# Mutating a nanobody against a PPPDE domain-containing protein

The surface this nanobody covers is made of a helical stretch, a neighbouring patch of strands, and loops that include the target's N-terminus. The target is a PPPDE domain-containing protein from Herpotrichiellaceae, and the sequence may be just one domain of it. Every structure and binding effect described here is computed, not measured.

Target sequence: MATHPVYSVSHKGLPAFHEAIYVETHEEGGFIYHVVGDKLSGYRYETKATNRPEKSKTFSKKLYKGRVLTEDLATLEAVCRRVPPPRHQVIGGVIFERDCRHWVFAAFEALREKRVLQVTS

Starting nanobody: QVQLQESGGGLVQPGGSLRLSCSASGSTSNIIIMGWYRQALGKQRELVANIWNFGSTNYIDSVKGRFTISRDNAKNMVYLQMNSLKPEDTAVYFCNALQFTERGGGSLKNYWGQGTQVTVSS

The predicted pose of the binder on its target:
């Protein structure tokens, strides 16, 4: 196909849902783009091949975000890779945890800004 | 790094056939998609067909039923059989490969050939 649908996906986890960007490149799956780790080891960006998210026992939801050209799959990965992994934020002496959900939001903003993500009217 | 080399282009009459070949060399592990793009004079490059390493294929509508993509994973070759050629198929045809490497948290890399001319004269 000339273009592939792009989604945000959520999976149940501990202590919170894990969120990622999913590009469905073929009938049986595609690629996940996300950050992994924890506050002790730090968060790091990861891209991996995956089956359809709906087949996972922890799958929660999949939200359509637009489409990407096949020739832009590598560009989509490069844009995502440049989005800084999340880190803790201190506001008024209170530690706010930043995690994969904050990263996913920032990554979609970057993809739209670079016009990698196409939203068909 | 992956290097791609196309062959099989040429001049053909409308209704004729050509078979394009592309070989991949270098660090060719985990080439997950191989495919063909074309660029006609004054136009943007467009996908023609691609094929996954597990055999799934995709074609643009204008070539369905006329073009067939196939792949030999052992030889790192991809082929495009073009039948019932039309003048609008005239273009430079580029081989493309998408490589996924899991090392270092994963990466996707595109590689492109130099292109081979297909001309369908009318």
């Amino acid at each position: 196909m000339a273009t592939h649908p792009v989604y945000s996906v959520s999976h149940k986890g501990l202590p919170a849902f894990h969120e990622a960007i999913y590009v469905e490149t073929h009938e049986e799956g595609g690629f996940i783009y996300h950050v992994v780790g924890d506050k002790l080891s730090g968060y790091r960006y990861e891209t991996k091949a995956t089956n359809r998210p709906e087949k996972s026992k922890t799958f929660s939801k999949k939200l359509y975000k637009g489409r990407v050209l096949t020739e832009d799959l590598a560009t989509l990965e490069a844009v995502c890779r440049r989005v800084p992994p999340p880190r803790h934020q201190v506001i008024g002496g209170v530690i706010f945890e930043r995690d994969c959900r904050h990263w996913v939001f920032a990554a979609f903003e970057a993809l739209r800004e670079k016009r990698v993500l196409q939203v068909t009217s | 790094q992956v290097q791609l080399q196309e062959s099989g282009g040429g001049l053909v009459q409308p209704g004729g056939s050509l078979r394009l070949s592309c070989s991949a060399s270098g660090s060719t592990s985990n080439i997950i998609i191989m495919g063909w793009y074309r660029q006609a004079l004054g136009k943007q490059r467009e996908l023609v067909a691609n094929i996954w390493n597990f055999g799934s294929t995709n074609y643009i509508d204008s070539v369905k039923g006329r073009f067939t993509i196939s792949r030999d994973n052992a030889k790192n070759m991809v082929y495009l059989q073009m039948n019932s050629l039309k003048p609008e198929d005239t273009a430079v045809y580029f081989c493309n490969a998408l490589q996924f490497t899991e090392r270092g948290g994963g990466s996707l890399k595109n590689y492109w050939g130099q292109g081979t001319q297909v001309t369908v004269s009318s």

Numbering is sequential along each chain, with no antibody scheme applied.

In the starting model, the binder's I32, F100 and L108 gather around target F31 on the strands. In CDR2, the binder's W52 and F54 lie against target H26, while its N58 meets target M1. The binder's Y37, L98 and N110 rest on the helical stretch, at target E71, L73 and A74 respectively. Each candidate is made from the running best and compared with it.

## CDR2 at the target's N-terminus

The mutation being evaluated is N58Y, and the result is predicted to be a far tighter binder than the starting design. The binder's N58 touches target M1 and hydrogen bonds to its backbone. Tyrosine gives up that bond but lies against both M1 and A2 of the target. A likely reading is that a broad ring covering this loop is worth more than a hydrogen bond for which water can compete. N58Y is carried forward.

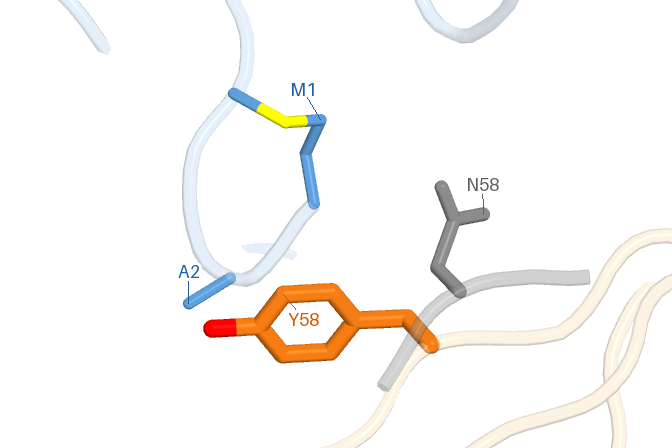
N58Y beside target M1 and A2, with the old side chain in gray, the new one in orange and target residues in blue. The close-ups each come from a single predicted structure, whose polar contacts are dashed; the description keeps to bonds found in a majority of the models.

## CDR3 along the helical stretch

When you put K109F into the binder, predicted affinity holds about level. The binder's K109 only grazes target A74, and phenylalanine does the same. Nearby, the binder's S107 picks up a hydrogen bond to target R81, with no evident net benefit. A hydrophobic side chain generally helps when it gets buried, and this one seems to find little to cover. The running best keeps its lysine.

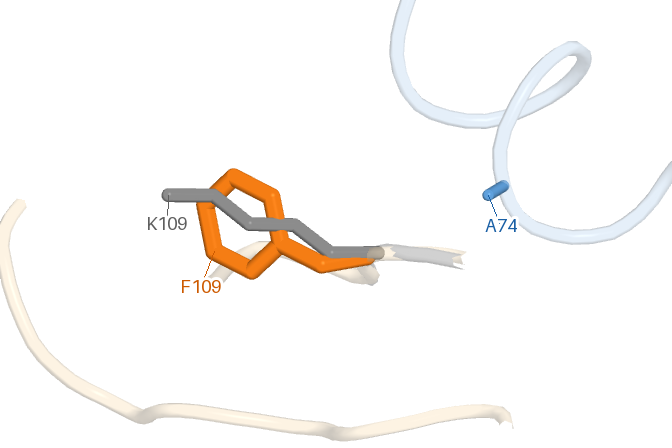
K109F next to target A74.

As a result of G104L/G106Q, affinity is predicted to be gained. Before, the binder's G106 offers a backbone hydrogen bond to target R81. Glutamine instead reaches along the target helix, hydrogen bonding to E77 and the backbone of A74 while resting against E77 and A78. Binder position 104 goes from brushing target R81 to bonding with it through the backbone.

The rest of the loop adjusts. The binder's G105 trades its backbone bond with target T47 for one with target R81. The backbones of binder S107 and L108 now bond to target E77, although L108 stops packing against that residue. The gain plausibly comes from this polar network on the helix, but neither mutation is tested alone, so neither can take the credit. Both join N58Y in the running best.

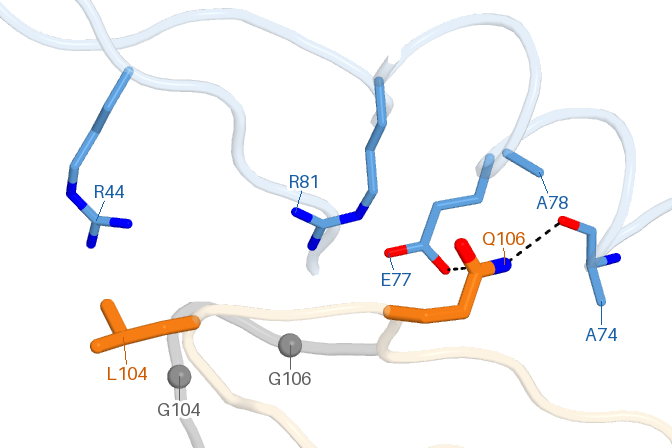
G104L/G106Q with target R44, A74, E77, A78 and R81, the old binder laid onto the new pose.

Our model suggests that K109D severely hinders recognition of the target. The lysine has only a glancing contact with target A74, yet with aspartate the binder can no longer be placed reliably, so the contacts do not explain the loss. One possibility is that a negative charge is unwelcome near a helix carrying target E71 and E77. That would fit the earlier tolerance of uncharged phenylalanine here. K109 stays.

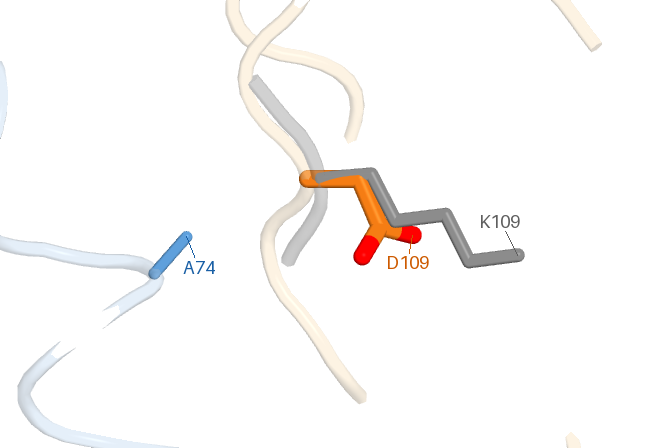
K109D near target A74, with the variant laid onto the earlier design's pose.

Following G105R/Q106S, predicted affinity decreases relative to the running best. Binder position 105 loses its backbone bond to target R81 and now only skims it. Serine at 106 makes slight contact with target E77 and R81, in place of glutamine's hydrogen bonds and packing. The binder's L108 settles against target E77 again, which does not make up the difference. Serine may be too short, and the new arginine may be repelled by target R81 or restrict a bend that glycine allows. Neither mutation is kept.

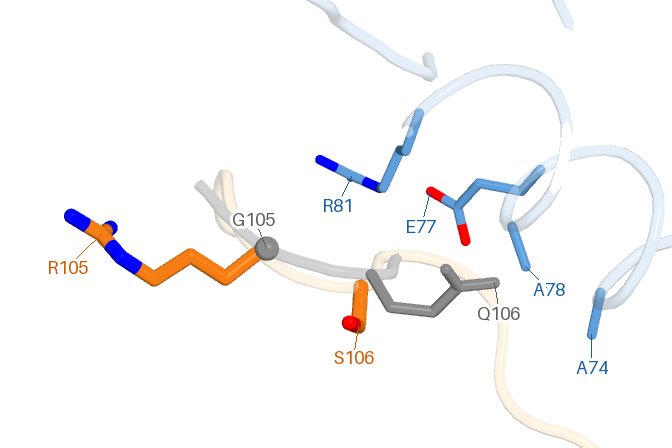
G105R/Q106S with target A74, E77, A78 and R81.

## CDR2 and CDR3 around the strands

For N50G/F54M, the predicted outcome is a large loss of affinity. In the running best, the binder's N50 is at the fringe of target M1 and T70, and its F54 leans on target H26. The variant yields no dependable model of the complex. Methionine removes a flat ring that suits a histidine neighbour, and glycine may loosen the base of CDR2. Either could be responsible, and the pair is dropped.

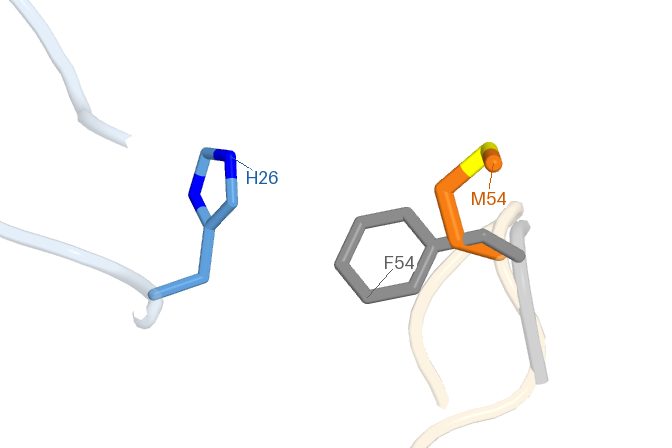
F54M beside target H26, with the variant superimposed on the earlier design's pose.

With F100Y/L108R under evaluation, the resulting nanobody is predicted to bind far more loosely than the running best. The binder's F100 covers target F31, T47, K48 and A49, and its L108 nestles against target F31, Y33 and A74. The variant has no trustworthy placement. Adding a hydroxyl and a charge to this largely nonpolar cluster probably means burying groups that prefer water, though their separate costs are unknown. Both original residues stay.

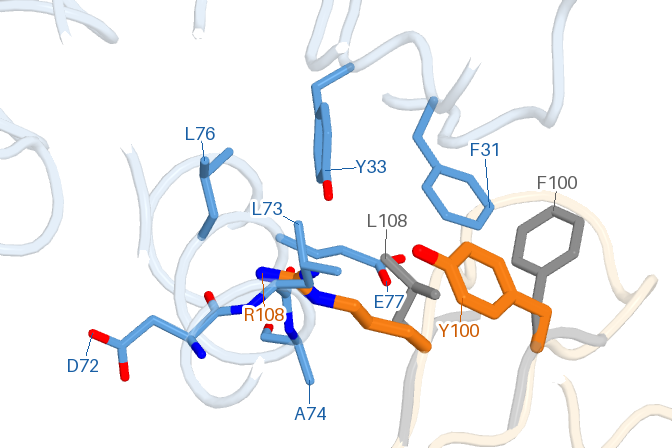
F100Y/L108R laid onto the earlier design's pose, with target residues including F31, Y33, L73, A74 and E77.

When you put W52F into the binder, modelled affinity falls sharply. In the running best, W52 sits against target T25, and with phenylalanine no convincing complex emerges. The swap looks conservative, but it shrinks the ring system and removes the indole NH. Tryptophan's extra bulk may be needed to fill the space or to support CDR2, so it appears that aromatic character alone is not enough. W52 is retained.

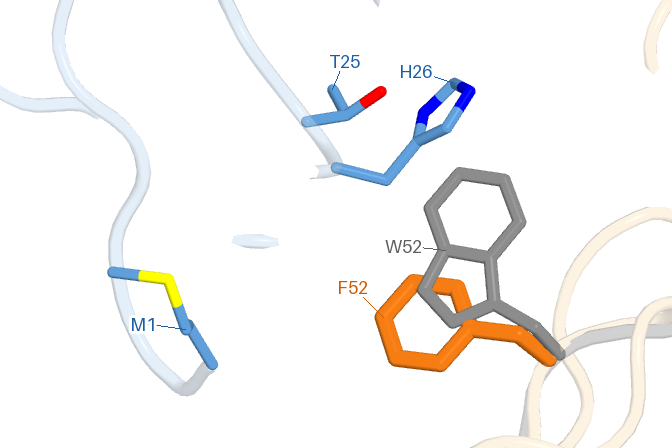
W52F with target M1, T25 and H26, the variant placed on the earlier design's pose.

As a result of F100S, much of the predicted affinity is lost. The binder's phenylalanine spans target F31 and the strand from T47 to A49, whereas the serine variant has no well-defined binding position. This single mutation shows that position 100 matters in its own right, probably because a small polar side chain leaves that patch uncovered. It does not tell us whether tyrosine alone would be tolerated. F100 stays.

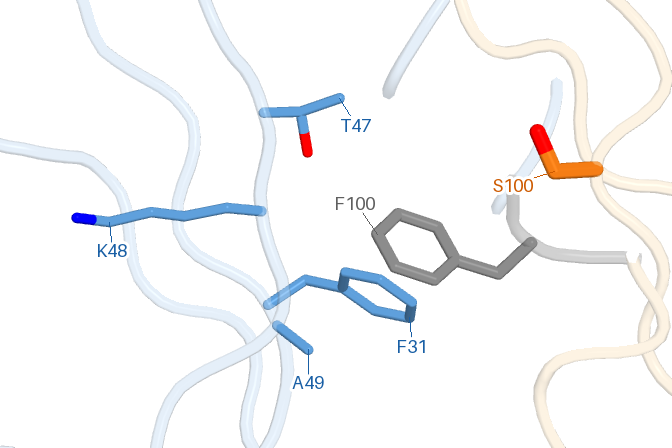
F100S with target F31, T47, K48 and A49.

## The N-terminal loop and the helix

Our model suggests that Y58D hinders recognition of the target. Aspartate hydrogen bonds to the backbone of target M1, as the original asparagine does, but gives up tyrosine's packing against target M1 and A2. Elsewhere, the binder's framework residue W112 loses its contact with target E71. This supports the idea that covering the N-terminus is worth more than bonding to it, and Y58 is kept.

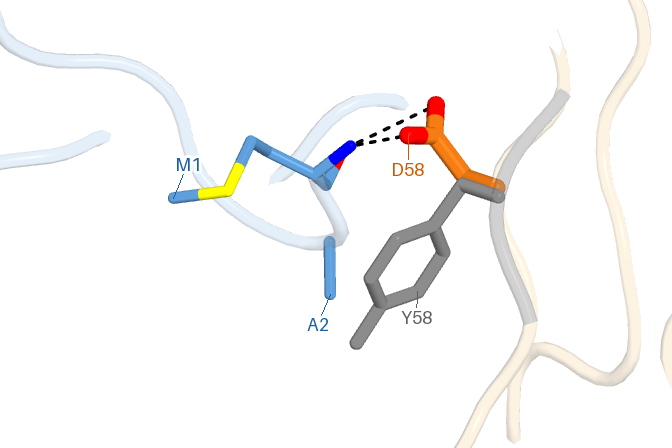
Y58D beside target M1 and A2.

After Q106I/L108Y, computed affinity decreases steeply against the running best. The variant cannot be positioned with any confidence, so the explanation rests on the old contacts. Isoleucine has no side-chain amide to reproduce the bonds from binder Q106 to target A74 and E77. Tyrosine may be too bulky for the space that binder L108 fills among target F31, Y33 and A74. The effects cannot be separated, and neither mutation goes forward.

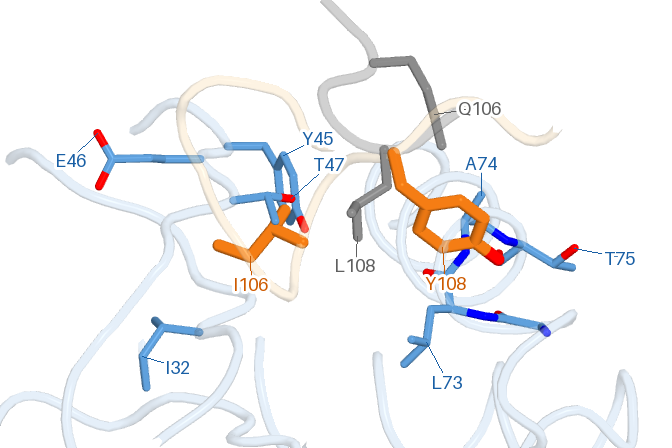
Q106I/L108Y laid onto the earlier design's pose, with target residues including Y45, T47, L73 and A74.

For Y58L, the prediction is a large loss of affinity. The nanobody adopts a different pose, with its L58 against target T25 and L73, where the tyrosine lies on target M1 and A2. Hydrophobicity alone therefore seems insufficient at this position: a branched side chain may not reproduce the way a flat ring covers the loop. New contacts in a shifted pose need not mean a better interface. The running best is unchanged.

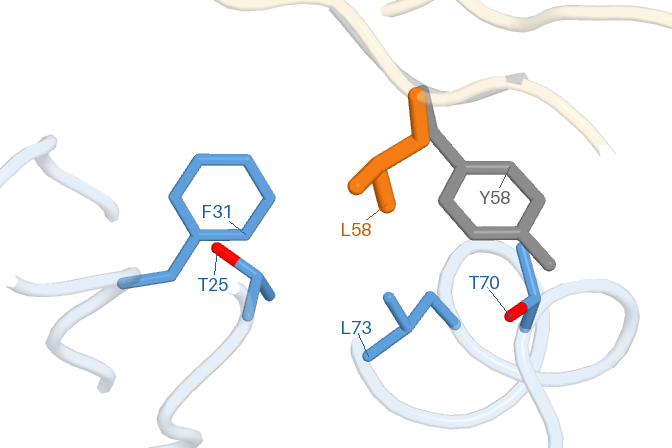
Y58L with target T25, F31, T70 and L73, the old binder laid onto the new pose.

Here it is Y58Q/N110Y being evaluated, and the candidate is expected to be a far looser binder than the running best. It removes the binder's ring from target M1 and A2 and also replaces its N110, which hydrogen bonds to the backbone of target E71. No reliable complex is obtained. The other results at 58 make the missing tyrosine a reasonable suspect, but a bulky ring at 110 could also crowd the helix. Both mutations are discarded.

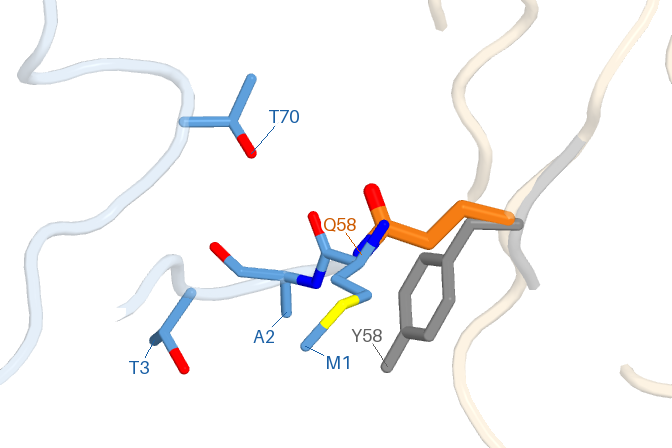
Y58Q with target M1, A2, T3 and T70, the variant overlaid on the earlier design's pose.

When you introduce Y58E/R103I, predicted affinity falls a long way. The binder's Y58 covers target M1 and A2, while its R103 hardly reaches target R81, and the variant's placement is too uncertain to read. Losing the ring is again a plausible cause. However, K109D shows that a residue with little contact can still matter, so R103I cannot be cleared. Neither is kept.

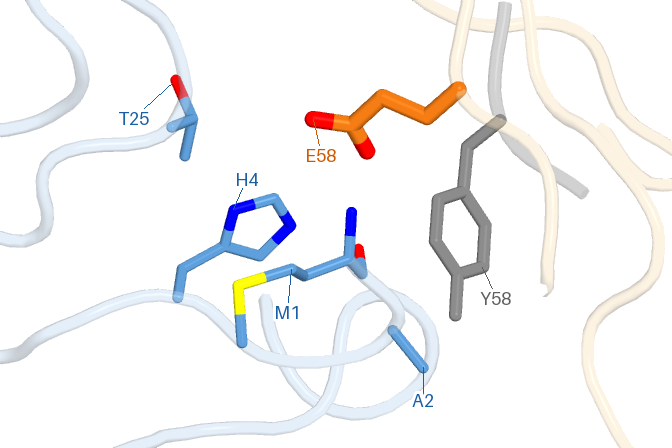
Y58E with target M1, A2, H4 and T25.

## CDR1 on the strands and CDR3 on the helix

As a result of I32T/K109E, a great deal of affinity is predicted to be lost. The binder's I32 rests on target F31 and its K109 grazes target A74, but the variant has no credible bound arrangement. Threonine offers less nonpolar surface to the ring, and glutamate repeats the negative charge tried at 109. Either or both may contribute, and the running best stands.

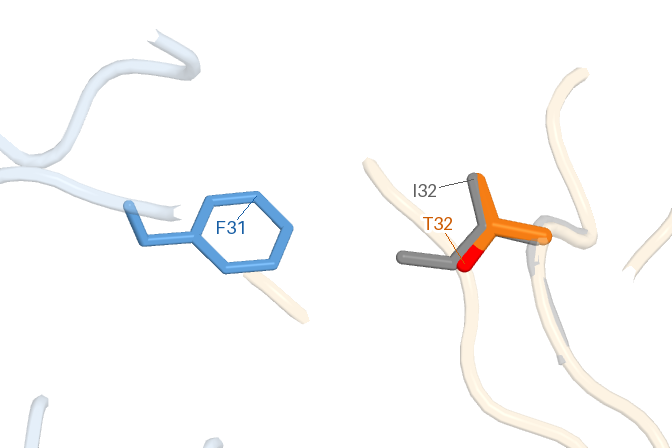
I32T beside target F31, with the variant laid onto the earlier design's pose.

Our model suggests that S107L strongly hinders recognition of the target. The binder's S107 bonds to target E77 through its backbone, which leucine could do in principle, yet the variant's pose is unresolved. The contacts alone do not account for this. Perhaps the larger side chain disturbs the loop shape that presents the backbone to the helix. S107 stays.

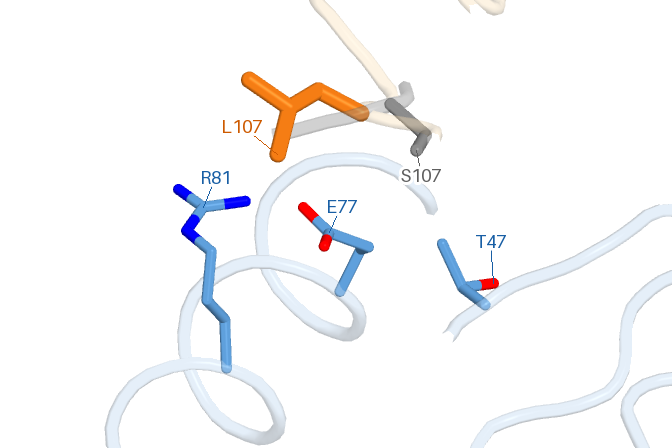
S107L with target T47, E77 and R81.

## The whole interface

The best design overall is N58Y/G104L/G106Q. It is predicted to bind far better than the starting nanobody, and its interface is modelled with confidence.

Final sequence: QVQLQESGGGLVQPGGSLRLSCSASGSTSNIIIMGWYRQALGKQRELVANIWNFGSTYYIDSVKGRFTISRDNAKNMVYLQMNSLKPEDTAVYFCNALQFTERLGQSLKNYWGQGTQVTVSS

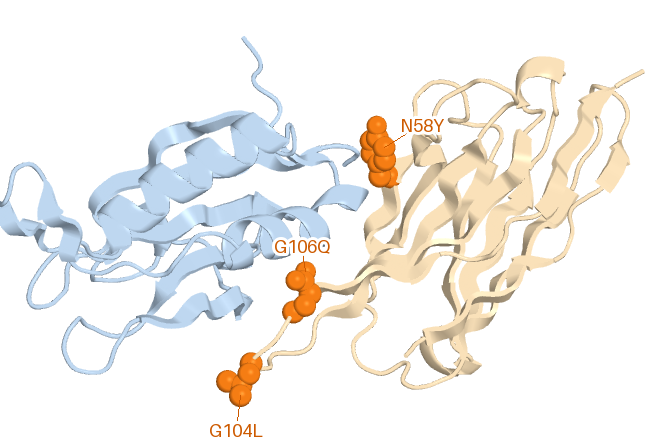
The final complex, with the target in pale blue, the binder in pale orange and the side chains that differ from the start as orange spheres.

On the target's loops and strands, the predictions favor broad, well-fitting side chains. They prefer tyrosine at binder position 58 over target M1 and A2, tryptophan at 52 against target T25, and phenylalanine at 100 across target F31 and the adjacent strand. The binder's I32, F54 and L108 complete this nonpolar surface, although they are only changed in paired mutations.

Along the helix, the predictions favor hydrogen bonding. Glutamine at binder position 106, introduced together with L104, reaches target A74 and E77, while the CDR3 backbone engages target E77 and R81. Keeping the binder's S107 small looks prudent, as does retaining its G105 and N110, on less direct evidence.

What the predictions disfavor is shrinking the key aromatics, replacing the ring at 58 with an aliphatic or acidic side chain, and placing an acid at binder position 109. Adding polarity or charge around target F31 is probably best avoided too.